# Point mutations in a minibinder against a Pseudomonadota acetyltransferase

The target is an acetyltransferase from Pseudomonadota.

Target sequence: MDSVTVFQVAADRIETHFDDLAAIIRESVGGGGAIGFLQPFTADDADRFWRRTIRPEIASGQRILFAAARNGPIVGTVQLVVGMPPNQPHRCEIAKMAVRPAARRQGIARALLAAAERQARALGRTLVTLDTRTGDSAEALYASMGFERAGIIPDYALDPDGAARHATTCMFKRL

Starting minibinder: SIDFSKLSRQELNEVRIEMFAELEDYAYQNNDEELADQVDATMKKLAEADTHDDIVAVAEELAKMIEEVNQ

Co-folded model of the target and the binder:
């Protein structure tokens, strides 16, 4: 059956999937994806991000990692940040959406977002927020999932090649 | 046929989300690159939409695509 399977990656399963997880970020950043890293995304960057930053946050319940697979290895991920400040128990945040180029246009990103939203609802969260590079195709994808534009912050981050800065579009969805 | 202009905001959101998912999956399952391009263009129209009428027009466009793939 050729369907997308989305699952949560527990902290003790990060190592099992590490090579795929590292590849997903490396391919995104290498292709110009603005997900918080500069080119090149190195093995040391992958270790620091997945093993030293994300794994502890999953273990402590501050973050949930969703992974998608179609006929084998993981081809995409998204993160739901649930460790919000004490005055924001109703909010969560979507971060670090990345799908391997070869797996794009197969509904992977949509499936990941749907799973993250289902979990946000299950946790009683009523406000989901995110930001994405202004002008990226991801803006249209989030709009198609019911996200609304809140505003644009200019000069927000460096492009992955480090040459220029780009704006970010802030978006939200009420659940 | 459905009159999307008479749906509540919530109903309209739900049907649009479902239609995008259906068309994207159909395009993938059938290796239909032209349909995939049309769906992407329609997503962009939705991102640029400012009014209720704009949103209804997007829903009508999606429904037309679904009707065409079911023929």
């Amino acid at each position: 059956m050729d369907s997308v399977t989305v699952f949560q990656v527990a902290a003790d399963r990060i190592e099992t999937h590490f090579d795929d997880l590292a590849a997903i970020i490396r391919e995104s950043v290498g292709g110009g994806g603005a997900i918080g890293f500069l080119q090149p995304f190195t093995a040391d960057d992958a270790d620091r991000f997945w093993r030293r930053t994300i794994r502890p946050e999953i273990a402590s319940g501050q973050r949930i990692l969703f992974a998608a697979a179609r006929n084998g290895p993981i081809v995409g991920t998204v993160q739901l940040v649930v460790g919000m400040p004490p005055n924001q128990p109703h909010r969560c945040e979507i971060a670090k959406m990345a799908v391997r180029p070869a797996a794009r246009r197969q509904g992977i990103a949509r499936a990941l977002l749907a799973a993250a939203e289902r979990q946000a609802r299950a946790l009683g969260r009523t406000l989901v927020t995110l930001d994405t590079r202004t002008g990226d195709s991801a803006e249209a994808l989030y709009a198609s999932m019911g996200f609304e534009r809140a505003g644009i912050i200019p000069d927000y981050a460096l492009d992955p090649d480090g040459a220029a800065r780009h704006a970010t579009t802030c978006m939200f969805k009420r659940l | 046929s459905i009159d999307f202009s008479k749906l509540s905001r919530q109903e309209l959101n739900e049907v649009r989300i479902e239609m995008f998912a259906e068309l994207e999956d159909y395009a993938y399952q059938n290796n239909d690159e032209e349909l995939a391009d049309q769906v992407d263009a329609t997503m962009k129209k939705l991102a640029e939409a400012d009014t209720h009428d704009d949103i209804v027009a997007v829903a009508e466009e999606l429904a037309k695509m679904i009707e065409e793939v079911n023929q």

Nothing here rests on binding measurements: every structure and every outcome is a computed prediction.

## K44F

Applied to the starting design, which is the first incumbent (the best design so far), K44F is predicted to disfavor binding. The mutation replaces a flexible, positive side chain on the binder's helix 2 with an aromatic ring. Neither version can be placed reliably on the target, so contacts do not explain the loss. Lys44 is retained.

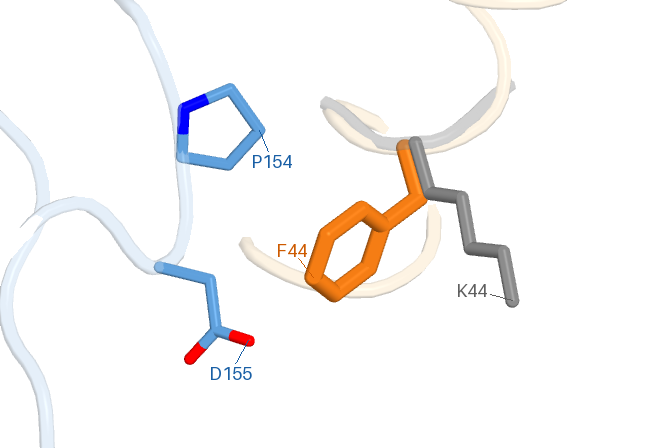
K44F near target Pro154 and Asp155, with the earlier binder overlaid on the mutant's pose; the old side chain is gray, the new one orange and target residues blue. Here and below, any dashes link polar atoms that lie close in one sampled model; the description keeps to bonds found in a majority of the models.

## E18A

With E18A, the binder is predicted to perform much like the incumbent. Trimming this helix 1 glutamate removes a negative charge, but the binding mode is uncertain both before and after. The mutation is not carried forward.

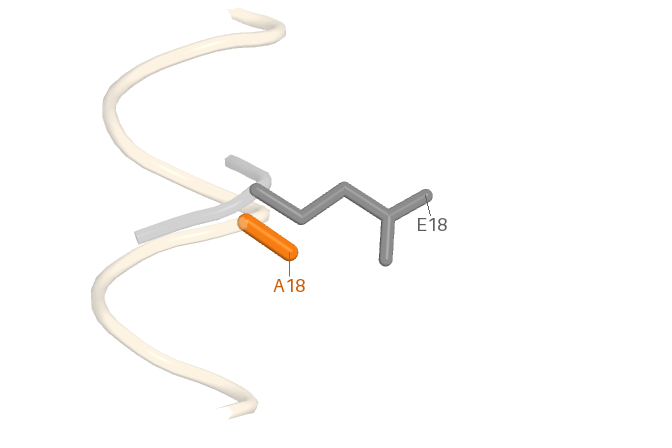
E18A, with no target residue near enough to be drawn.

## M43V

The M43V mutant is expected to bind the target more loosely. Valine is shorter than methionine, and its β-branched shape is less suited to a helix. Either property could matter in helix 2, but neither design has a dependable pose to show how. Met43 stays.

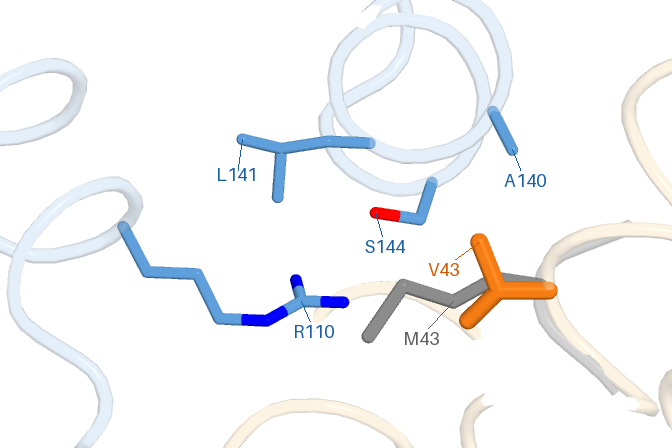
M43V with target Arg110, Ala140, Leu141 and Ser144.

## A47L

When introduced into the starting design, A47L greatly improves predicted binding. With alanine at this helix 2 position the binder has no well-defined placement. With leucine it has one, in which Leu47 rests against Glu139, Ala140 and Ala143 of a target helix and Arg149 of a target strand.

The two small alanines and the aliphatic stems of the charged residues plausibly form a nonpolar seat that leucine can fill and alanine cannot. This mutant becomes the incumbent.

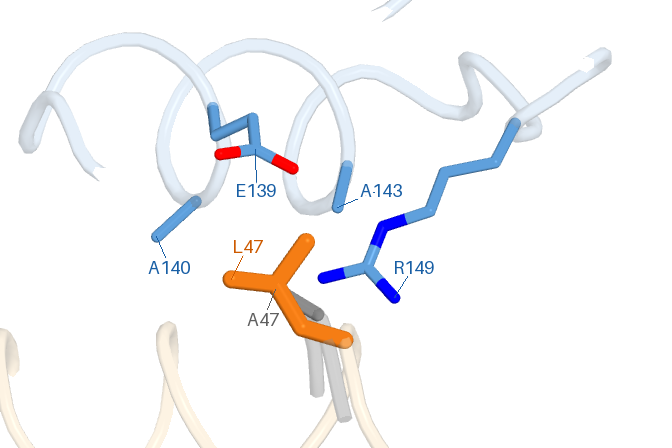
A47L with target Glu139, Ala140, Ala143 and Arg149.

## L47Q

Set against the incumbent, the L47Q mutant shows far inferior computed binding. The defined pose, with Leu47 against target Glu139, Ala140, Ala143 and Arg149, gives way to an uncertain one. Glutamine is comparable in size but ends in a polar amide, which suggests that this site needs hydrophobic character as well as bulk. Leu47 is kept.

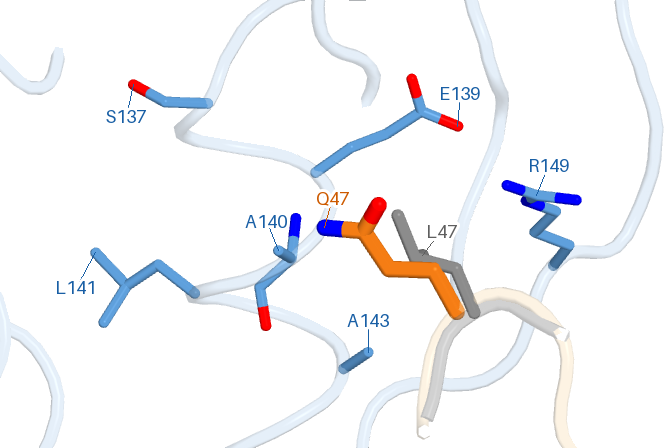
L47Q overlaid on the earlier design's pose, among target residues including Glu139, Ala140, Ala143 and Arg149.

## E24Y

Carrying E24Y, the binder is predicted to underperform the incumbent by a wide margin. Glu24, on helix 1, forms a salt bridge with target Arg110, whereas the tyrosine mutant has no reliable docking position. Loss of the charge pair is a likely cause, although the bulk of the ring may contribute. Glu24 remains.

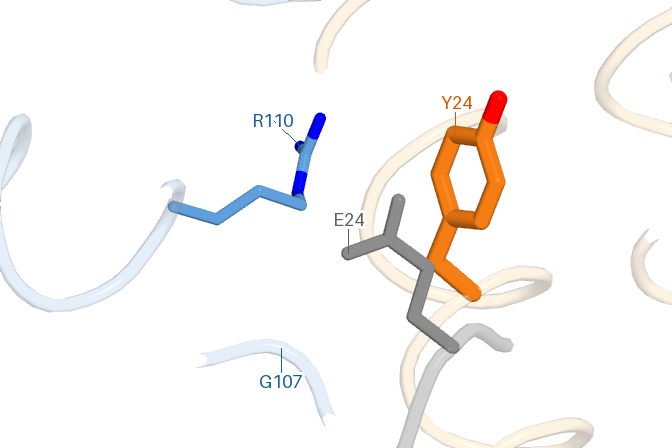
E24Y with target Gly107 and Arg110.

## Q29W

The Q29W mutant is modelled as binding more loosely. Gln29, on helix 1, lies against target Met1 and hydrogen-bonds to the backbone of target Asp2. Tryptophan touches both residues but lacks the hydrogen bond, and its broad ring apparently does not make up the difference. The incumbent stands.

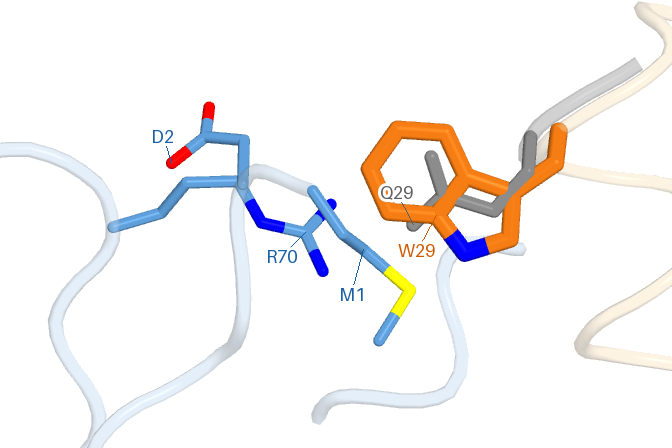
Q29W with target Met1, Asp2 and Arg70.

## Q29V

Introduced at the same position, Q29V impairs predicted binding. Valine keeps neither the contact with target Met1 nor the bond to the Asp2 backbone, and finds no lasting substitute. Its side chain cannot hydrogen-bond and is probably too short to reach the target's N-terminus. The mutation is dropped.

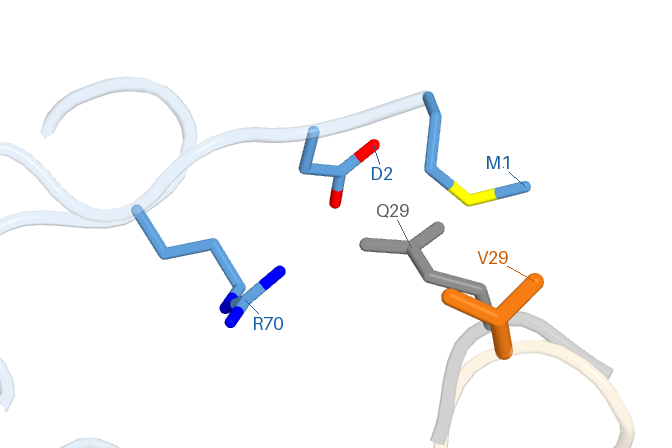
Q29V with target Met1, Asp2 and Arg70.

## Q29F

Compared with the incumbent, the Q29F mutant has inferior predicted binding. Phenylalanine, though larger than valine, also makes no persistent contact with the target. Tryptophan, valine and phenylalanine all forfeit the hydrogen bond to the target's Asp2 backbone, pointing to the glutamine amide as the useful feature. Gln29 is retained.

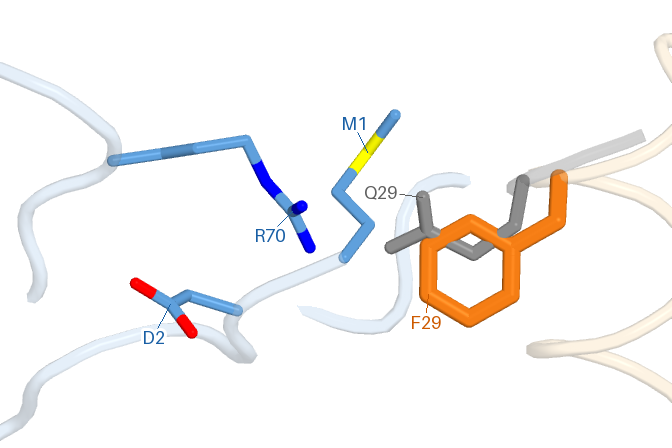
Q29F with target Met1, Asp2 and Arg70.

## D40P

Applied to the incumbent, D40P is predicted to disfavor binding strongly. Asp40, on helix 2, pairs with Arg105 in a target loop, and with proline the binder's placement becomes uncertain. Proline removes the charge and also the backbone NH needed for regular helical hydrogen bonding. Both losses may count, and this mutant cannot separate them. Asp40 stays.

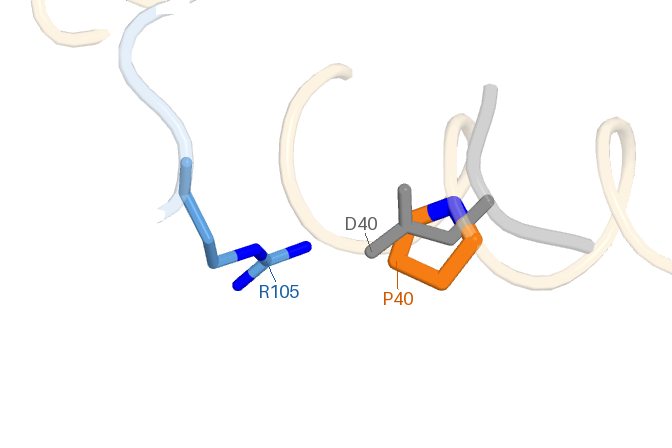
D40P overlaid on the earlier design's pose, beside target Arg105.

## L47M

With L47M, the binder falls far short of the incumbent in computed binding. Methionine still meets target Glu139, Ala140 and Ala143, but the contact with Arg149 is gone. Hydrophobicity alone therefore seems insufficient. Taken with the alanine and glutamine results, this suggests that leucine's branched, nonpolar end suits the space between the target's helix and strand. Leu47 is kept.

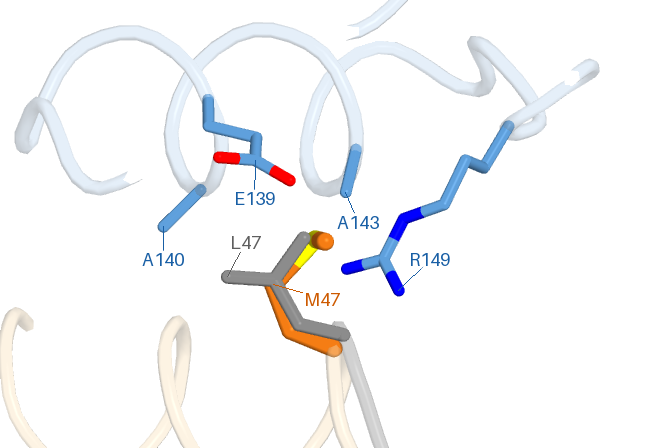
L47M with target Glu139, Ala140, Ala143 and Arg149.

## Y28S

The Y28S mutant is expected to bind much more loosely. Tyr28, on helix 1, leans on the target loop residues Arg70 and Gln106 and hydrogen-bonds to the latter. With serine, no dependable binding mode emerges. Serine preserves a hydroxyl, so the missing element is probably the ring, which supplies both reach and packing surface. Tyr28 remains.

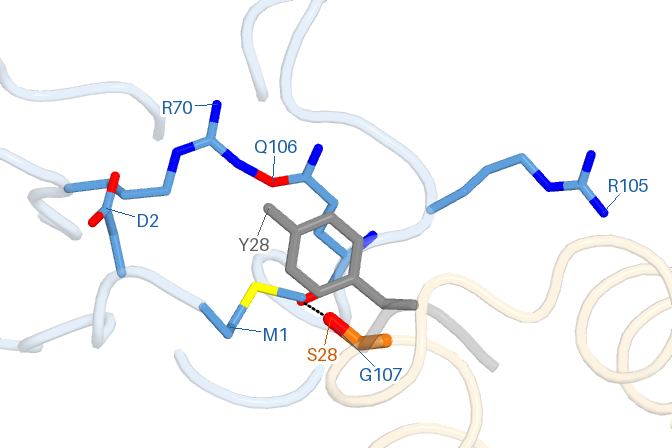
Y28S among target residues including Arg70, Arg105, Gln106 and Gly107.

## L46N

When introduced into the incumbent, L46N greatly improves predicted binding. Leu46, on helix 2, sits against target Ala143 and Ser144, whereas asparagine forms a hydrogen bond to the Ala143 backbone. Contacts also appear elsewhere: binder Ile17 meets target Gly146, the backbone of binder Leu47 hydrogen-bonds to target Arg149, and binder Glu48 forms a salt bridge with that same arginine.

Ala143 lies near the end of a target helix, where backbone carbonyls are often available to a side-chain amide. Asparagine may exploit this and let the neighboring surfaces settle together, so the gain need not come from one bond alone. The new incumbent carries both L46N and A47L.

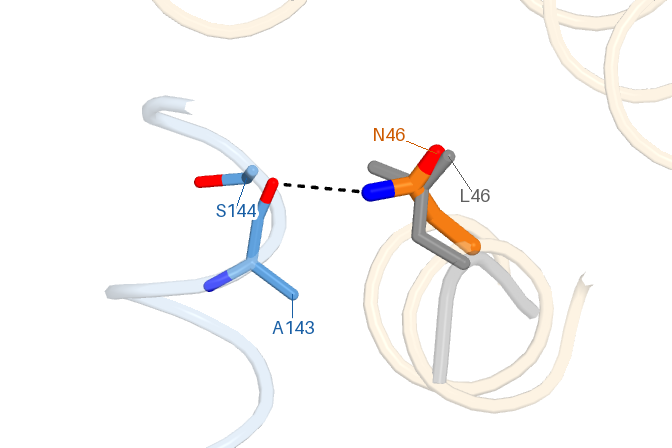
L46N with target Ala143 and Ser144.

## F20R

Set against this incumbent, the F20R mutant shows far inferior modelled binding. Phe20, on helix 1, rests against target Ser144. The mutant adopts a different pose, in which Arg20 hydrogen-bonds to the backbone of target Asp161. A long, charged side chain is presumably a poor fit where the ring lay, and the new bond belongs to a less favorable arrangement overall. Phe20 is retained.

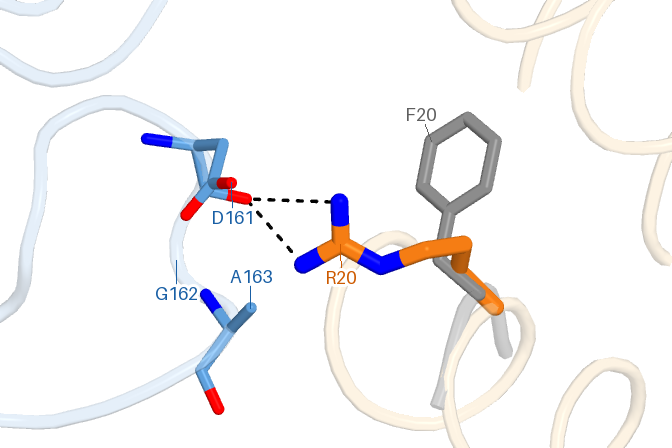
F20R near target Asp161, Gly162 and Ala163, with the earlier binder overlaid on the mutant's pose.

## K44A

Applied to the incumbent, K44A is predicted to be roughly neutral for binding. Lysine and alanine each only graze target Ala140, so the long side chain and its charge seem to add little. The position is not necessarily open to any residue, since phenylalanine fares worse than lysine in the starting design. The incumbent keeps Lys44.

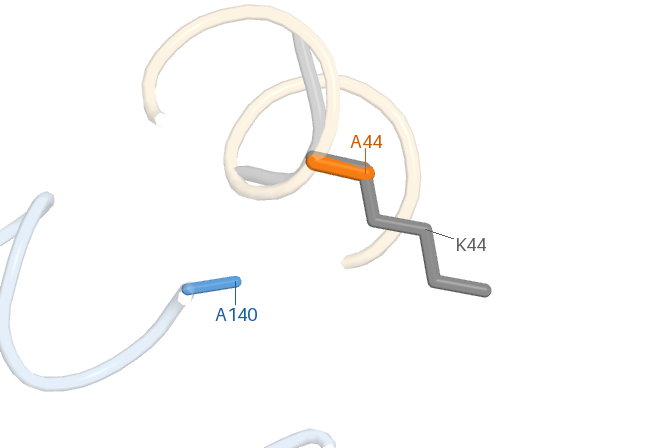
K44A with target Ala140.

## I17T

With I17T, the binder is predicted to underperform the incumbent. Ile17, on helix 1, covers target Met145 and Gly146, where a helix gives way to a loop. Threonine keeps only the Met145 contact. It is β-branched like isoleucine but smaller and more polar, so reduced nonpolar coverage is the likely cost. Ile17 stays.

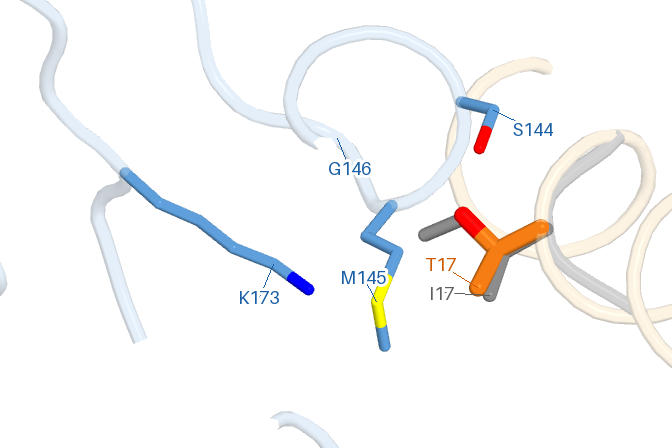
I17T with target Ser144, Met145, Gly146 and Lys173.

## The L46N/A47L design

The best design overall carries L46N and A47L. Its predicted binding is far better than that of the starting design, and its interface is modelled with confidence.

Final sequence: SIDFSKLSRQELNEVRIEMFAELEDYAYQNNDEELADQVDATMKKNLEADTHDDIVAVAEELAKMIEEVNQ

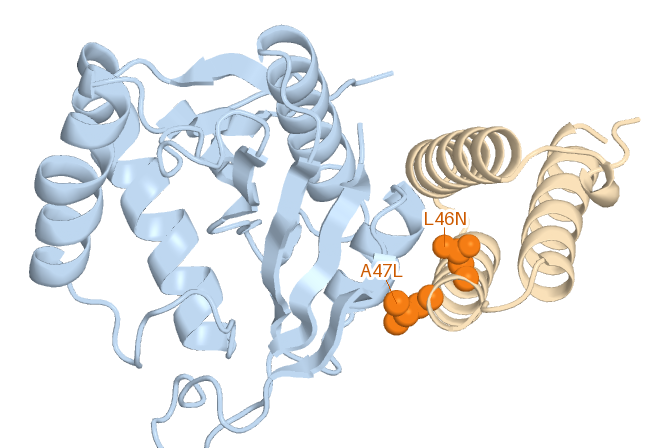
The final complex, with the target pale blue, the binder pale orange and the L46N and A47L side chains as orange spheres.

## What the predictions favor against this target

On the binder's helix 2, the predictions favor leucine at 47, spanning target Glu139, Ala140, Ala143 and Arg149, next to asparagine at 46 for the Ala143 backbone. On helix 1, they favor nonpolar side chains at 17 and 20, with isoleucine over target Met145 and Gly146 and phenylalanine against Ser144. Further along, they favor residues that both pack and hydrogen-bond: Tyr28 for target Arg70 and Gln106, and Gln29 for the target's N-terminus.

Acidic binder residues suit the target's arginines, with Glu24 facing Arg110, Asp37 and Asp40 facing Arg105, and Glu48 facing Arg149. The modelled interface also pairs binder Arg9 with target Glu148, bonds the backbone of binder Ala36 to target Arg105, and sets binder Met43 against target Ala140 and Ser144. Positions 9, 36, 37 and 48 are untested by mutation, and 43 is tested only in the starting design, so their importance is less certain.

The predictions argue against alanine, glutamine or even methionine at 47, leucine at 46, threonine at 17, arginine at 20 and serine at 28. They also disfavor hydrophobic replacements at 29, and trading the acids at 24 and 40 for tyrosine and proline, respectively. The favored binder offers well-fitted nonpolar side chains to the target's packing surfaces, amides to its accessible backbone and carboxylates to its arginines.